Mutating a minibinder against a YbjN domain-containing protein

Target, a YbjN domain-containing protein from Pseudomonadota: MLDLRQPSVVVQALHDAGYKAELKTNKAGEPYVLSGANGSSFTIEFYGCTGVKDCGSYQFSSWYKAEPLFTPELANEWNRDKRFLKIVVTKEGTLDEWMDFSAIGKTTFANFADIVDWYQTMDADLAKFLDEKRAAAKK

Starting binder, a 63-residue minibinder: RVDLNNPEDLEEQLAAMKREGYASGEATAEAAAASDEPSLKIRMVRRYDVLLDILEDLKEAAQ

Predicted structure:
Amino acid sequence: MLDLRQPSVVVQALHDAGYKAELKTNKAGEPYVLSGANGSSFTIEFYGCTGVKDCGSYQFSSWYKAEPLFTPELANEWNRDKRFLKIVVTKEGTLDEWMDFSAIGKTTFANFADIVDWYQTMDADLAKFLDEKRAAAKK
Amino acid sequence: RVDLNNPEDLEEQLAAMKREGYASGEATAEAAAASDEPSLKIRMVRRYDVLLDILEDLKEAAQ
Repeated sequence: MLDLRQPSVVVQALHDAGYKAELKTNKAGEPYVLSGANGSSFTIEFYGCTGVKDCGSYQFSSWYKAEPLFTPELANEWNRDKRFLKIVVTKEGTLDEWMDFSAIGKTTFANFADIVDWYQTMDADLAKFLDEKRAAAKK
Repeated sequence: RVDLNNPEDLEEQLAAMKREGYASGEATAEAAAASDEPSLKIRMVRRYDVLLDILEDLKEAAQ
């Protein structure tokens, strides 16, 4: 059983699942994991922590640079139809993706590995969705 | 996709987020202590600070 409240446990579980993972702390003293697989990078931010551990929740995150194609309506289309991964388009036209979970309670490695697999699956599906929108805009 | 190994991508993204009002000053540490609430603004400020940390590490490695 894993205590996902501890960022070090999350790092080890990511390694055991075959992902790169580096535990880091930003200058505000907040812990996060820099992770990736298959040439894609993402982060996991920890919230509700006591110092750098005993955290209440965690969030997968990735970012897309602004494109004119990115609108709130595009984000709503994705969020309406897709599970797990959510996106938002900002006033500057950037697109941010996230998937967040409670860290409370203990879980199995199999459950955590499945959560990471859902993130990877939906992150890849988002990339495909955006490529389809880009191709349609060029016609 | 912002490439977390590319400083130009990070700088472009950080500039956009700063224009949105997500650049932190002192807010992140105190907000984190109060922030077990699910606030979008706190999450976006936190995400800004993460990207900034990644960029600074890349700059140090390049020196």

The site lay mainly on the target's β-strands. The binder's N-terminus and helix 1 ran past target W63, Y64 and K65 toward T90 and E92, while helix 3 crossed a surface bearing the aromatic Y32 and Y47 and the acidic E30, E45 and D96. All structures and binding effects here are model predictions, and experiments might show otherwise. Each candidate was compared with the parent sequence, the best design up to that point.

1. R46→E changed a helix 3 arginine that formed a salt bridge with target E30, lay against E45 and Y47, and hydrogen-bonded to the backbone of P31 and F46. The mutation was expected to hurt binding and was dropped. The binder could no longer be placed reliably, probably because a carboxylate would be repelled by the target's glutamates and could not donate hydrogen bonds to its backbone.

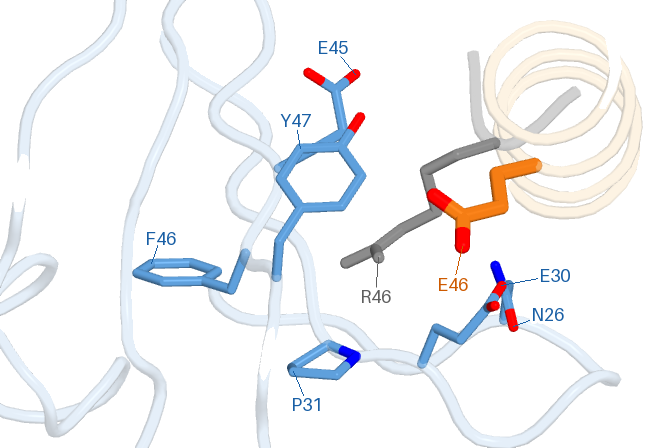
R46→E near target E30, P31, E45, F46 and Y47, with the old side chain gray, the new one orange and target residues blue. Throughout, dashed lines are the polar contacts of just the one model drawn; the text goes by what most predictions agree on, which may be fewer bonds.

2. R47→K altered the next residue, which rested on target W63 and D96 and hydrogen-bonded to the backbone of S62 and E97. This was expected to help, and the candidate became the parent sequence. Lysine kept those contacts, added target S61 and formed a salt bridge with D96, as did binder R43. The smaller charged group may have fitted this stretch of sheet more easily.

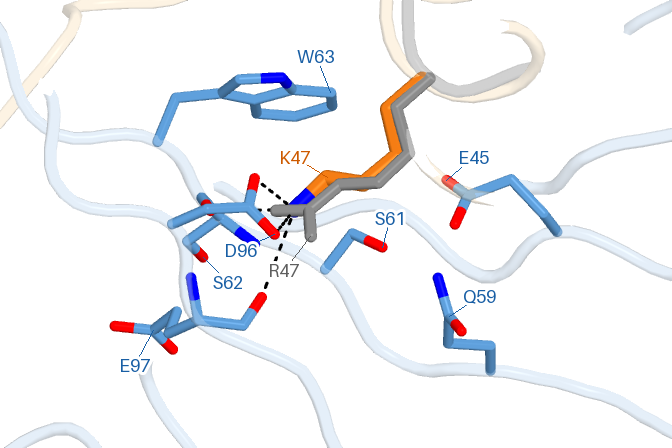
R47→K among target S61, S62, W63, D96 and E97.

3. Q13→R/A29→P combined changes in helices 1 and 2. Q13 touched target W63 and hydrogen-bonded to the Y64 backbone, while A29 had no lasting contact. Predicted binding hardly moved, so the parent sequence stayed. R13 hydrogen-bonded to target T94 and paired with D96, but binder R43 lost its own salt bridge to D96, suggesting that one arginine had simply displaced another.

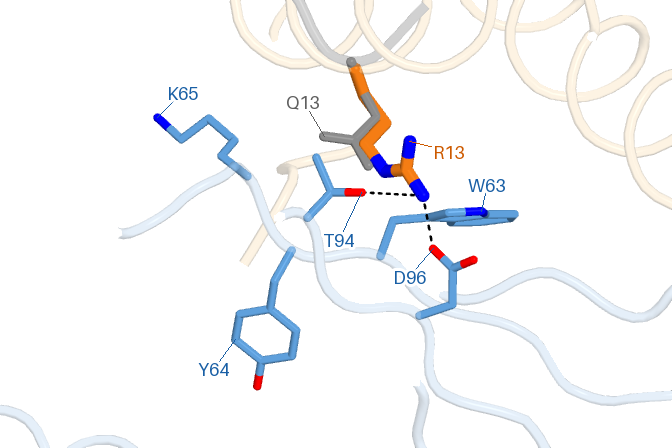
Q13→R near target W63, Y64, T94 and D96.

4. V2→I/E56→K affected opposite ends of the binder. V2 lay against target W63 and Y64, with a main-chain hydrogen bond to W63, and E56 in helix 3 paired with target K27. Together the mutations were expected to hurt, and neither was kept. I2 preserved the valine's contacts and reached target K65, whereas K56 made no lasting contact. The lost salt bridge seemed the likelier cause, though neither change was tested alone.

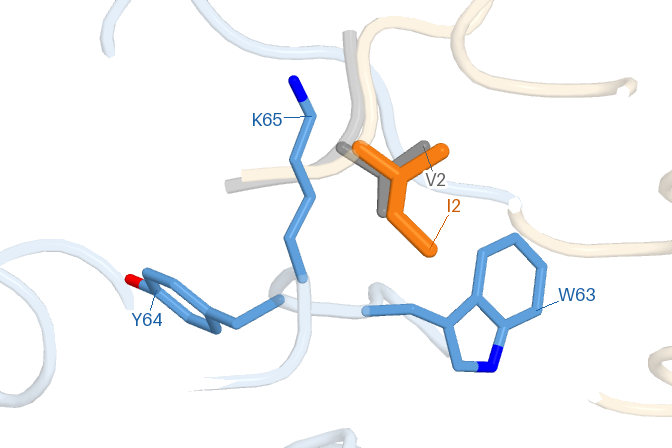
V2→I beside target W63, Y64 and K65.

5. Q13→S/E20→Q/R46→H replaced the glutamine on target W63, a helix 1 glutamate that hydrogen-bonded to the target backbone at K91 and E92, and the arginine paired with target E30. The set was expected to hurt badly and was discarded. S13 only grazed the target, and Q20 lost the backbone hydrogen bonds. H46 hydrogen-bonded to target Y47 but gave up the salt bridge and the bonds to the backbone. Any of these losses could have contributed.

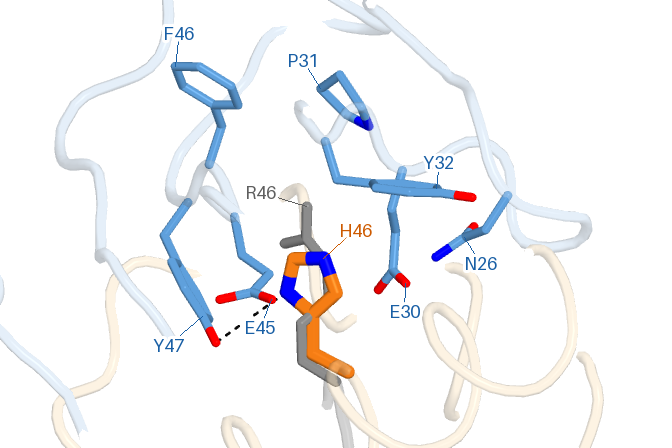
R46→H near target E30, P31, E45, F46 and Y47.

6. M17→Y/R43→V/V50→N changed a helix 1 methionine that brushed target W63 and two residues of helix 3. R43 lay on target Q59 and W98 and paired with D96, while V50 nestled among Y32, T43, E45 and W63. This candidate was also expected to hurt greatly, and it was rejected. No dependable binding arrangement emerged. Removing a salt bridge and putting an amide between aromatic rings were both plausible costs, but their effects could not be separated.

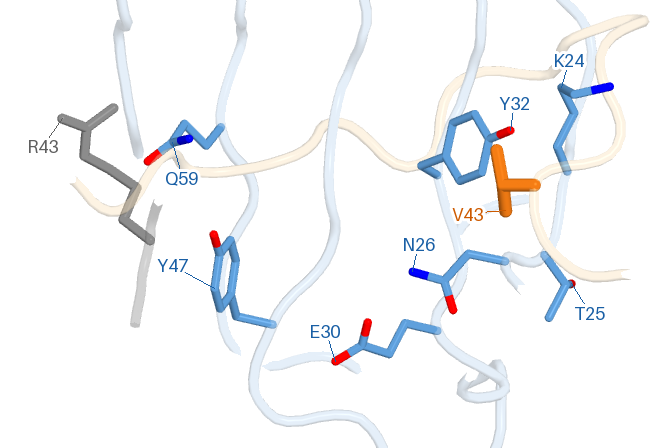
R43→V with target E30, Y32, Y47 and Q59 among the residues drawn.

7. L51→F enlarged a helix 3 leucine that sat against target W63. The mutation was expected to hurt severely, leaving the parent sequence in place. Phenylalanine still touched W63 and also reached S61, but binder R1 and R46 lost hydrogen bonds to the target backbone, and R46 left target E45. The rigid ring probably shifted the binder enough to disturb contacts some distance away.

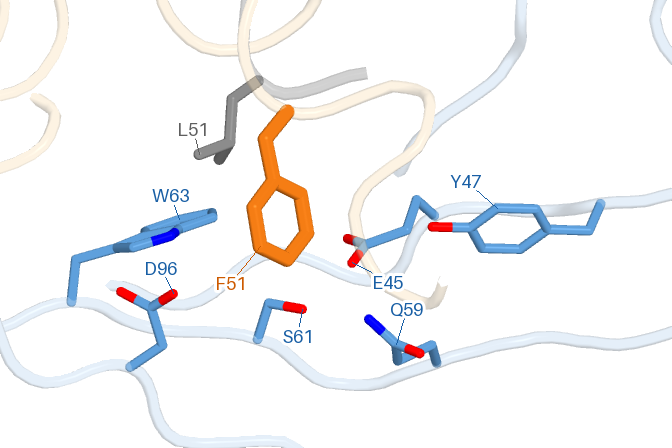
L51→F near target S61, W63 and D96.

8. E12→I/L52→E exchanged a helix 1 glutamate that just reached target K65 and a helix 3 leucine with no persistent contact. The pair was expected to help, and both mutations entered the parent sequence. I12 settled against K65, presumably along the lysine's hydrocarbon stem, and binder L4 picked up target F42. E52 made no stable contact here, but may have suited an exposed position better than leucine. Neither mutation could be credited alone.

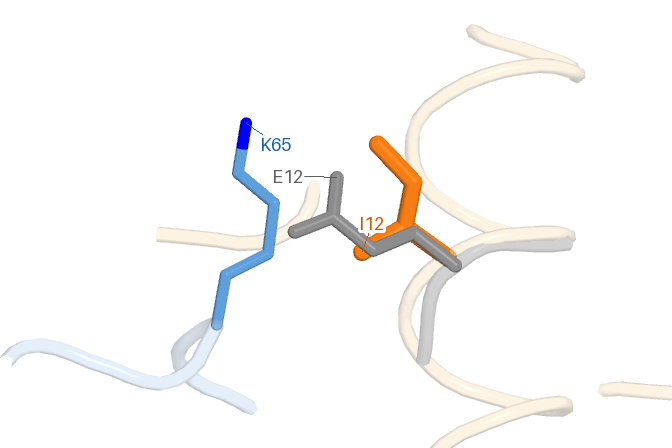
E12→I next to target K65.

9. L51→F/D57→N changed the leucine on target W63 together with a helix 3 aspartate that paired with target K24. These were expected to hurt a great deal and were not retained. F51 stayed on W63, but binder L4 lost target F42 and W63, and I12 left K65. Neutral N57 gave up the salt bridge. Given candidate 7, the phenylalanine could have been enough to explain the result.

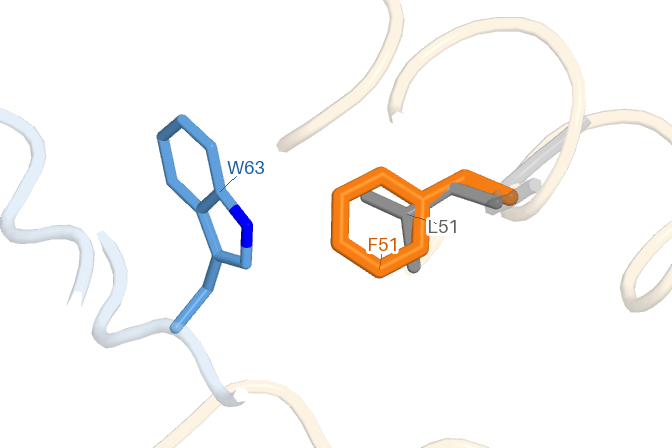
L51→F against target W63.

10. K47→Y replaced the lysine that lay on target S61 and W63, paired with D96 and hydrogen-bonded to the backbone of S62 and E97. It was expected neither to help nor to hurt appreciably, and lysine was retained. Tyrosine lost the salt bridge and backbone bonds, but still covered target S61, W63 and D96 and gained a hydrogen bond to Q59. Ring packing and the new bond apparently made up for the losses, so a positive charge did not seem essential here.

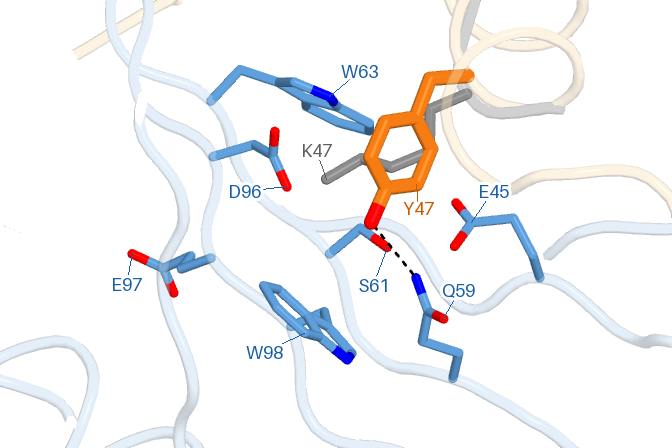
K47→Y among target Q59, S61, W63, D96 and E97.

11. E20→Y changed the helix 1 glutamate that now hydrogen-bonded to target T90 and the E92 backbone. The substitution was expected to hurt sharply and was dropped. Tyrosine rested against target K91 and E92 but made no hydrogen bonds. A carboxylate is well suited to accepting hydrogen bonds from a hydroxyl and from exposed loop amides, and that probably outweighed any repulsion from the E92 side chain.

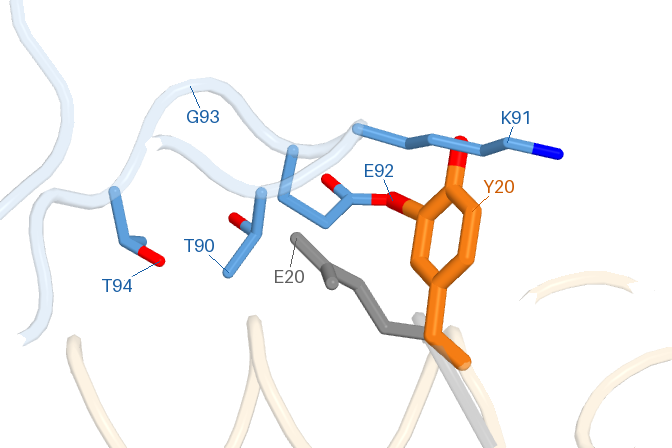
E20→Y beside target T90, K91 and E92.

12. E20→K/R43→H/D49→K altered the same glutamate, the arginine paired with target D96, and a helix 3 aspartate lying close to the like-charged target E30. Taken together they were expected to hurt heavily, so the parent sequence stood. K20 touched target E92 but lost the hydrogen bonds, and H43 traded its salt bridge for a hydrogen bond to Q59. K49 met target A28 without pairing with E30. The lysines looked complementary in charge, yet neither formed a salt bridge to offset the losses.

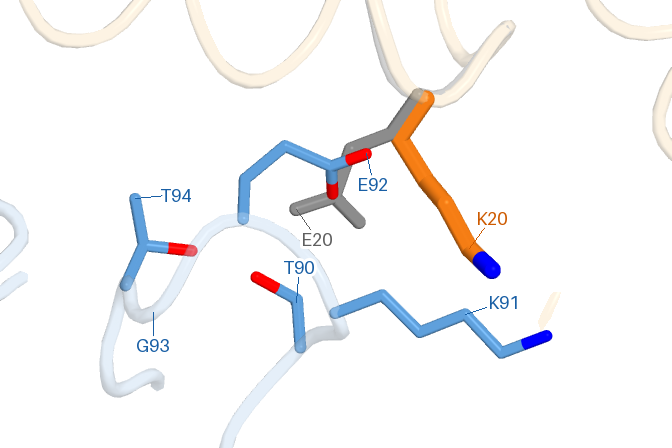
E20→K beside target T90, K91 and E92.

13. A16→S/L51→V changed a helix 1 alanine in light contact with target E92 and T94, along with the leucine on W63. The combination was expected to hurt considerably and was set aside. Its position on the target was uncertain. Valine is shorter than leucine and less favorable in a helix, so it may have failed to reach the tryptophan, although the serine could also have contributed.

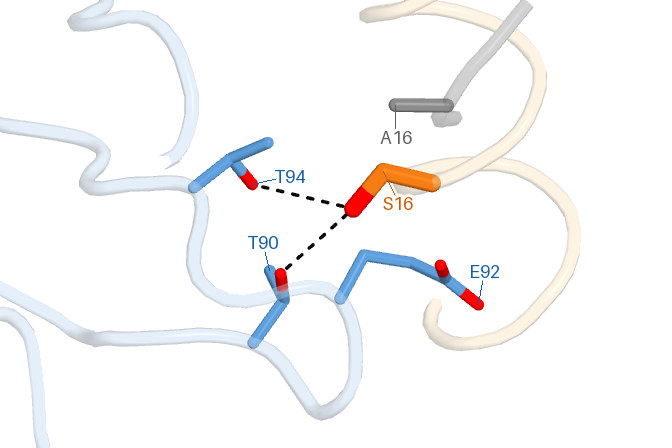
A16→S near target T90, E92 and T94.

14. L51→R put a charged side chain in place of the leucine against target W63. This too was expected to hurt greatly and was rejected. No reliable complex was predicted. Arginine can stack on tryptophan, but here its length and the cost of burying its charge probably prevented a fit.

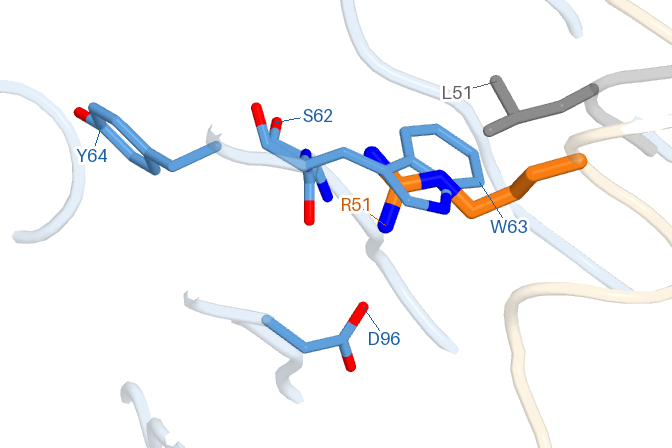
L51→R near target S62, W63, Y64 and D96.

15. P38→I/L51→G changed a loop proline without lasting target contact and the leucine resting on target W63. The mutations were expected to hurt badly, and neither was carried forward. Again the binder had no well-defined placement. Glycine would leave a gap over the tryptophan and loosen helix 3, while losing the proline may have made the loop more flexible.

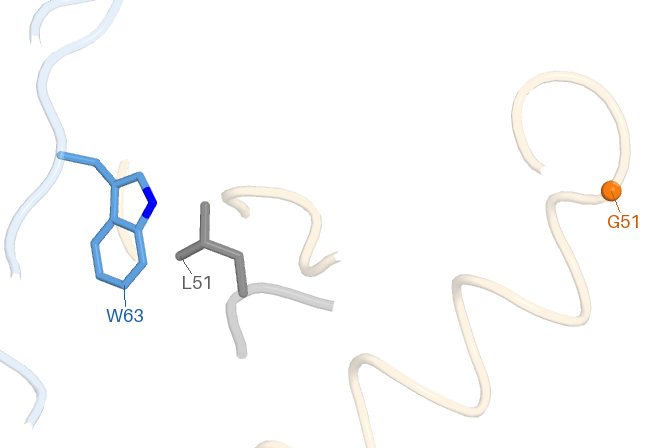
L51→G opposite target W63.

16. P7→I/E37→D/L40→G changed one residue in helix 1 and two in the loop before helix 3, none in steady contact with the target. This set was expected to help and became the parent sequence. D37 now lay against target Y47, and binder K41 reached target E30, while I7 and G40 stayed out of contact. Glycine and the shorter acid may have let the loop settle closer, but no mutation was tested separately.

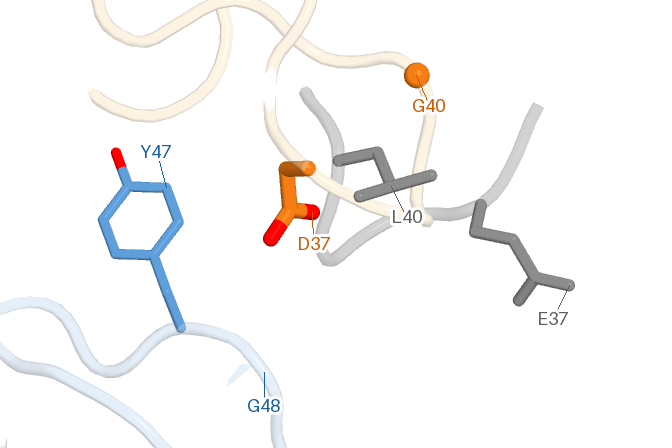
E37→D and L40→G near target Y47 and G48.

17. A15→E/E60→R changed residues in helices 1 and 3 that made no regular contact with the target. They were expected to make little difference, and the parent sequence was kept. Neither new side chain engaged the target, as would be expected for charges facing solvent.

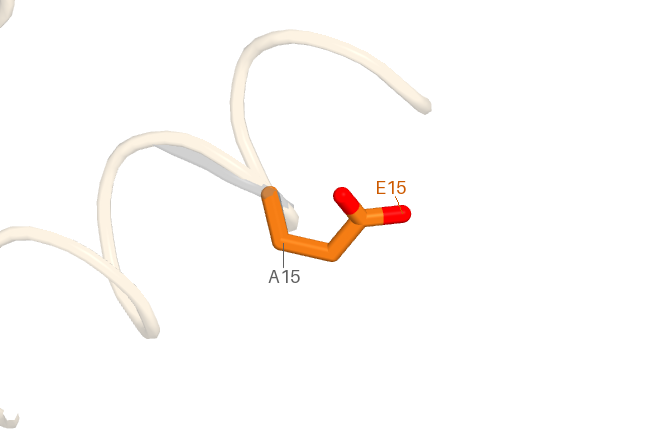
A15→E, with no target residue close enough to be drawn.

18. A15→E/T28→S/A34→G changed the same alanine, a loop threonine and a helix 2 alanine, all lacking stable target contacts. The expected effect on binding was about neutral, and none was adopted. The new residues also remained off the interface, which probably explained the tolerance.

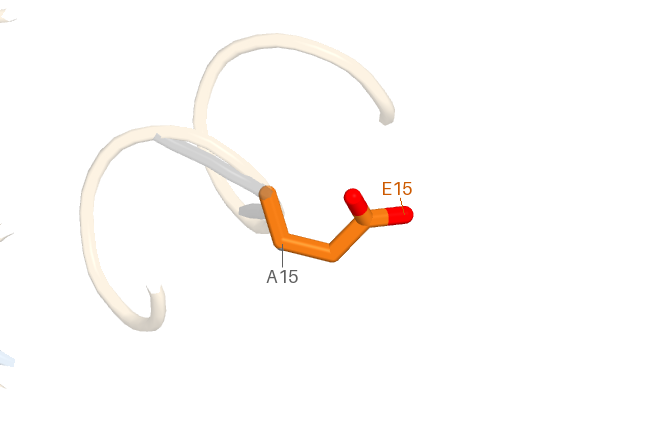
A15→E, with no target residue in drawing range.

The best design was candidate 16, carrying P7→I/E12→I/E37→D/L40→G/R47→K/L52→E. It was predicted to bind far better than the starting binder, with a confidently modelled interface in which binder K41 paired with target E30 and binder E52 with target K27.

Final binder: RVDLNNIEDLEIQLAAMKREGYASGEATAEAAAASDDPSGKIRMVRKYDVLEDILEDLKEAAQ

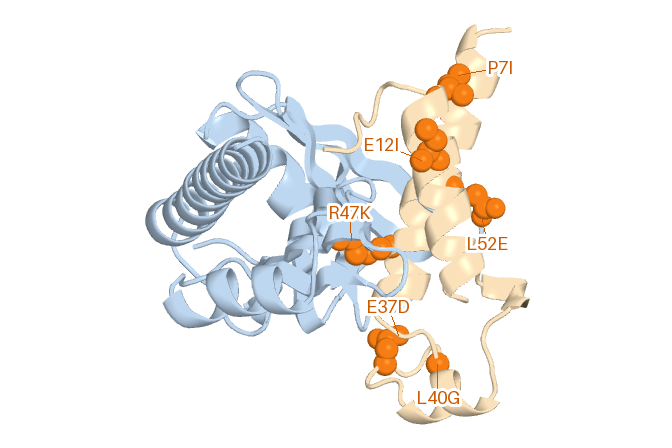
The final complex, with the target pale blue, the binder pale orange and side chains that differ from the start shown as orange spheres.

The predictions favored a close nonpolar fit around target W63, supplied by binder V2, L4, V50 and L51, with V50 and I54 covering target Y32. Position 51 favored leucine: phenylalanine and arginine each did much worse alone, as did the combinations containing valine or glycine. Around this core, the models favored R46 for the target's acidic patch and backbone near E30, and E20 for hydrogen bonds to target T90 and the E92 backbone. Position 47 favored lysine over arginine, and tyrosine served about as well as lysine.

With less direct evidence, the predictions favored R43 beside target D96, isoleucine at 12 against target K65, the loop containing D37 and G40, and acids at 52, 56 and 57 facing target K27 and K24. Binder R1, D9 and R19 paired with target D123, K65 and E92 but were never varied. The changes to avoid were resizing or charging position 51, reversing the charge at 46, and giving up the hydrogen bonds at 20, even for a side chain of seemingly better-matched charge.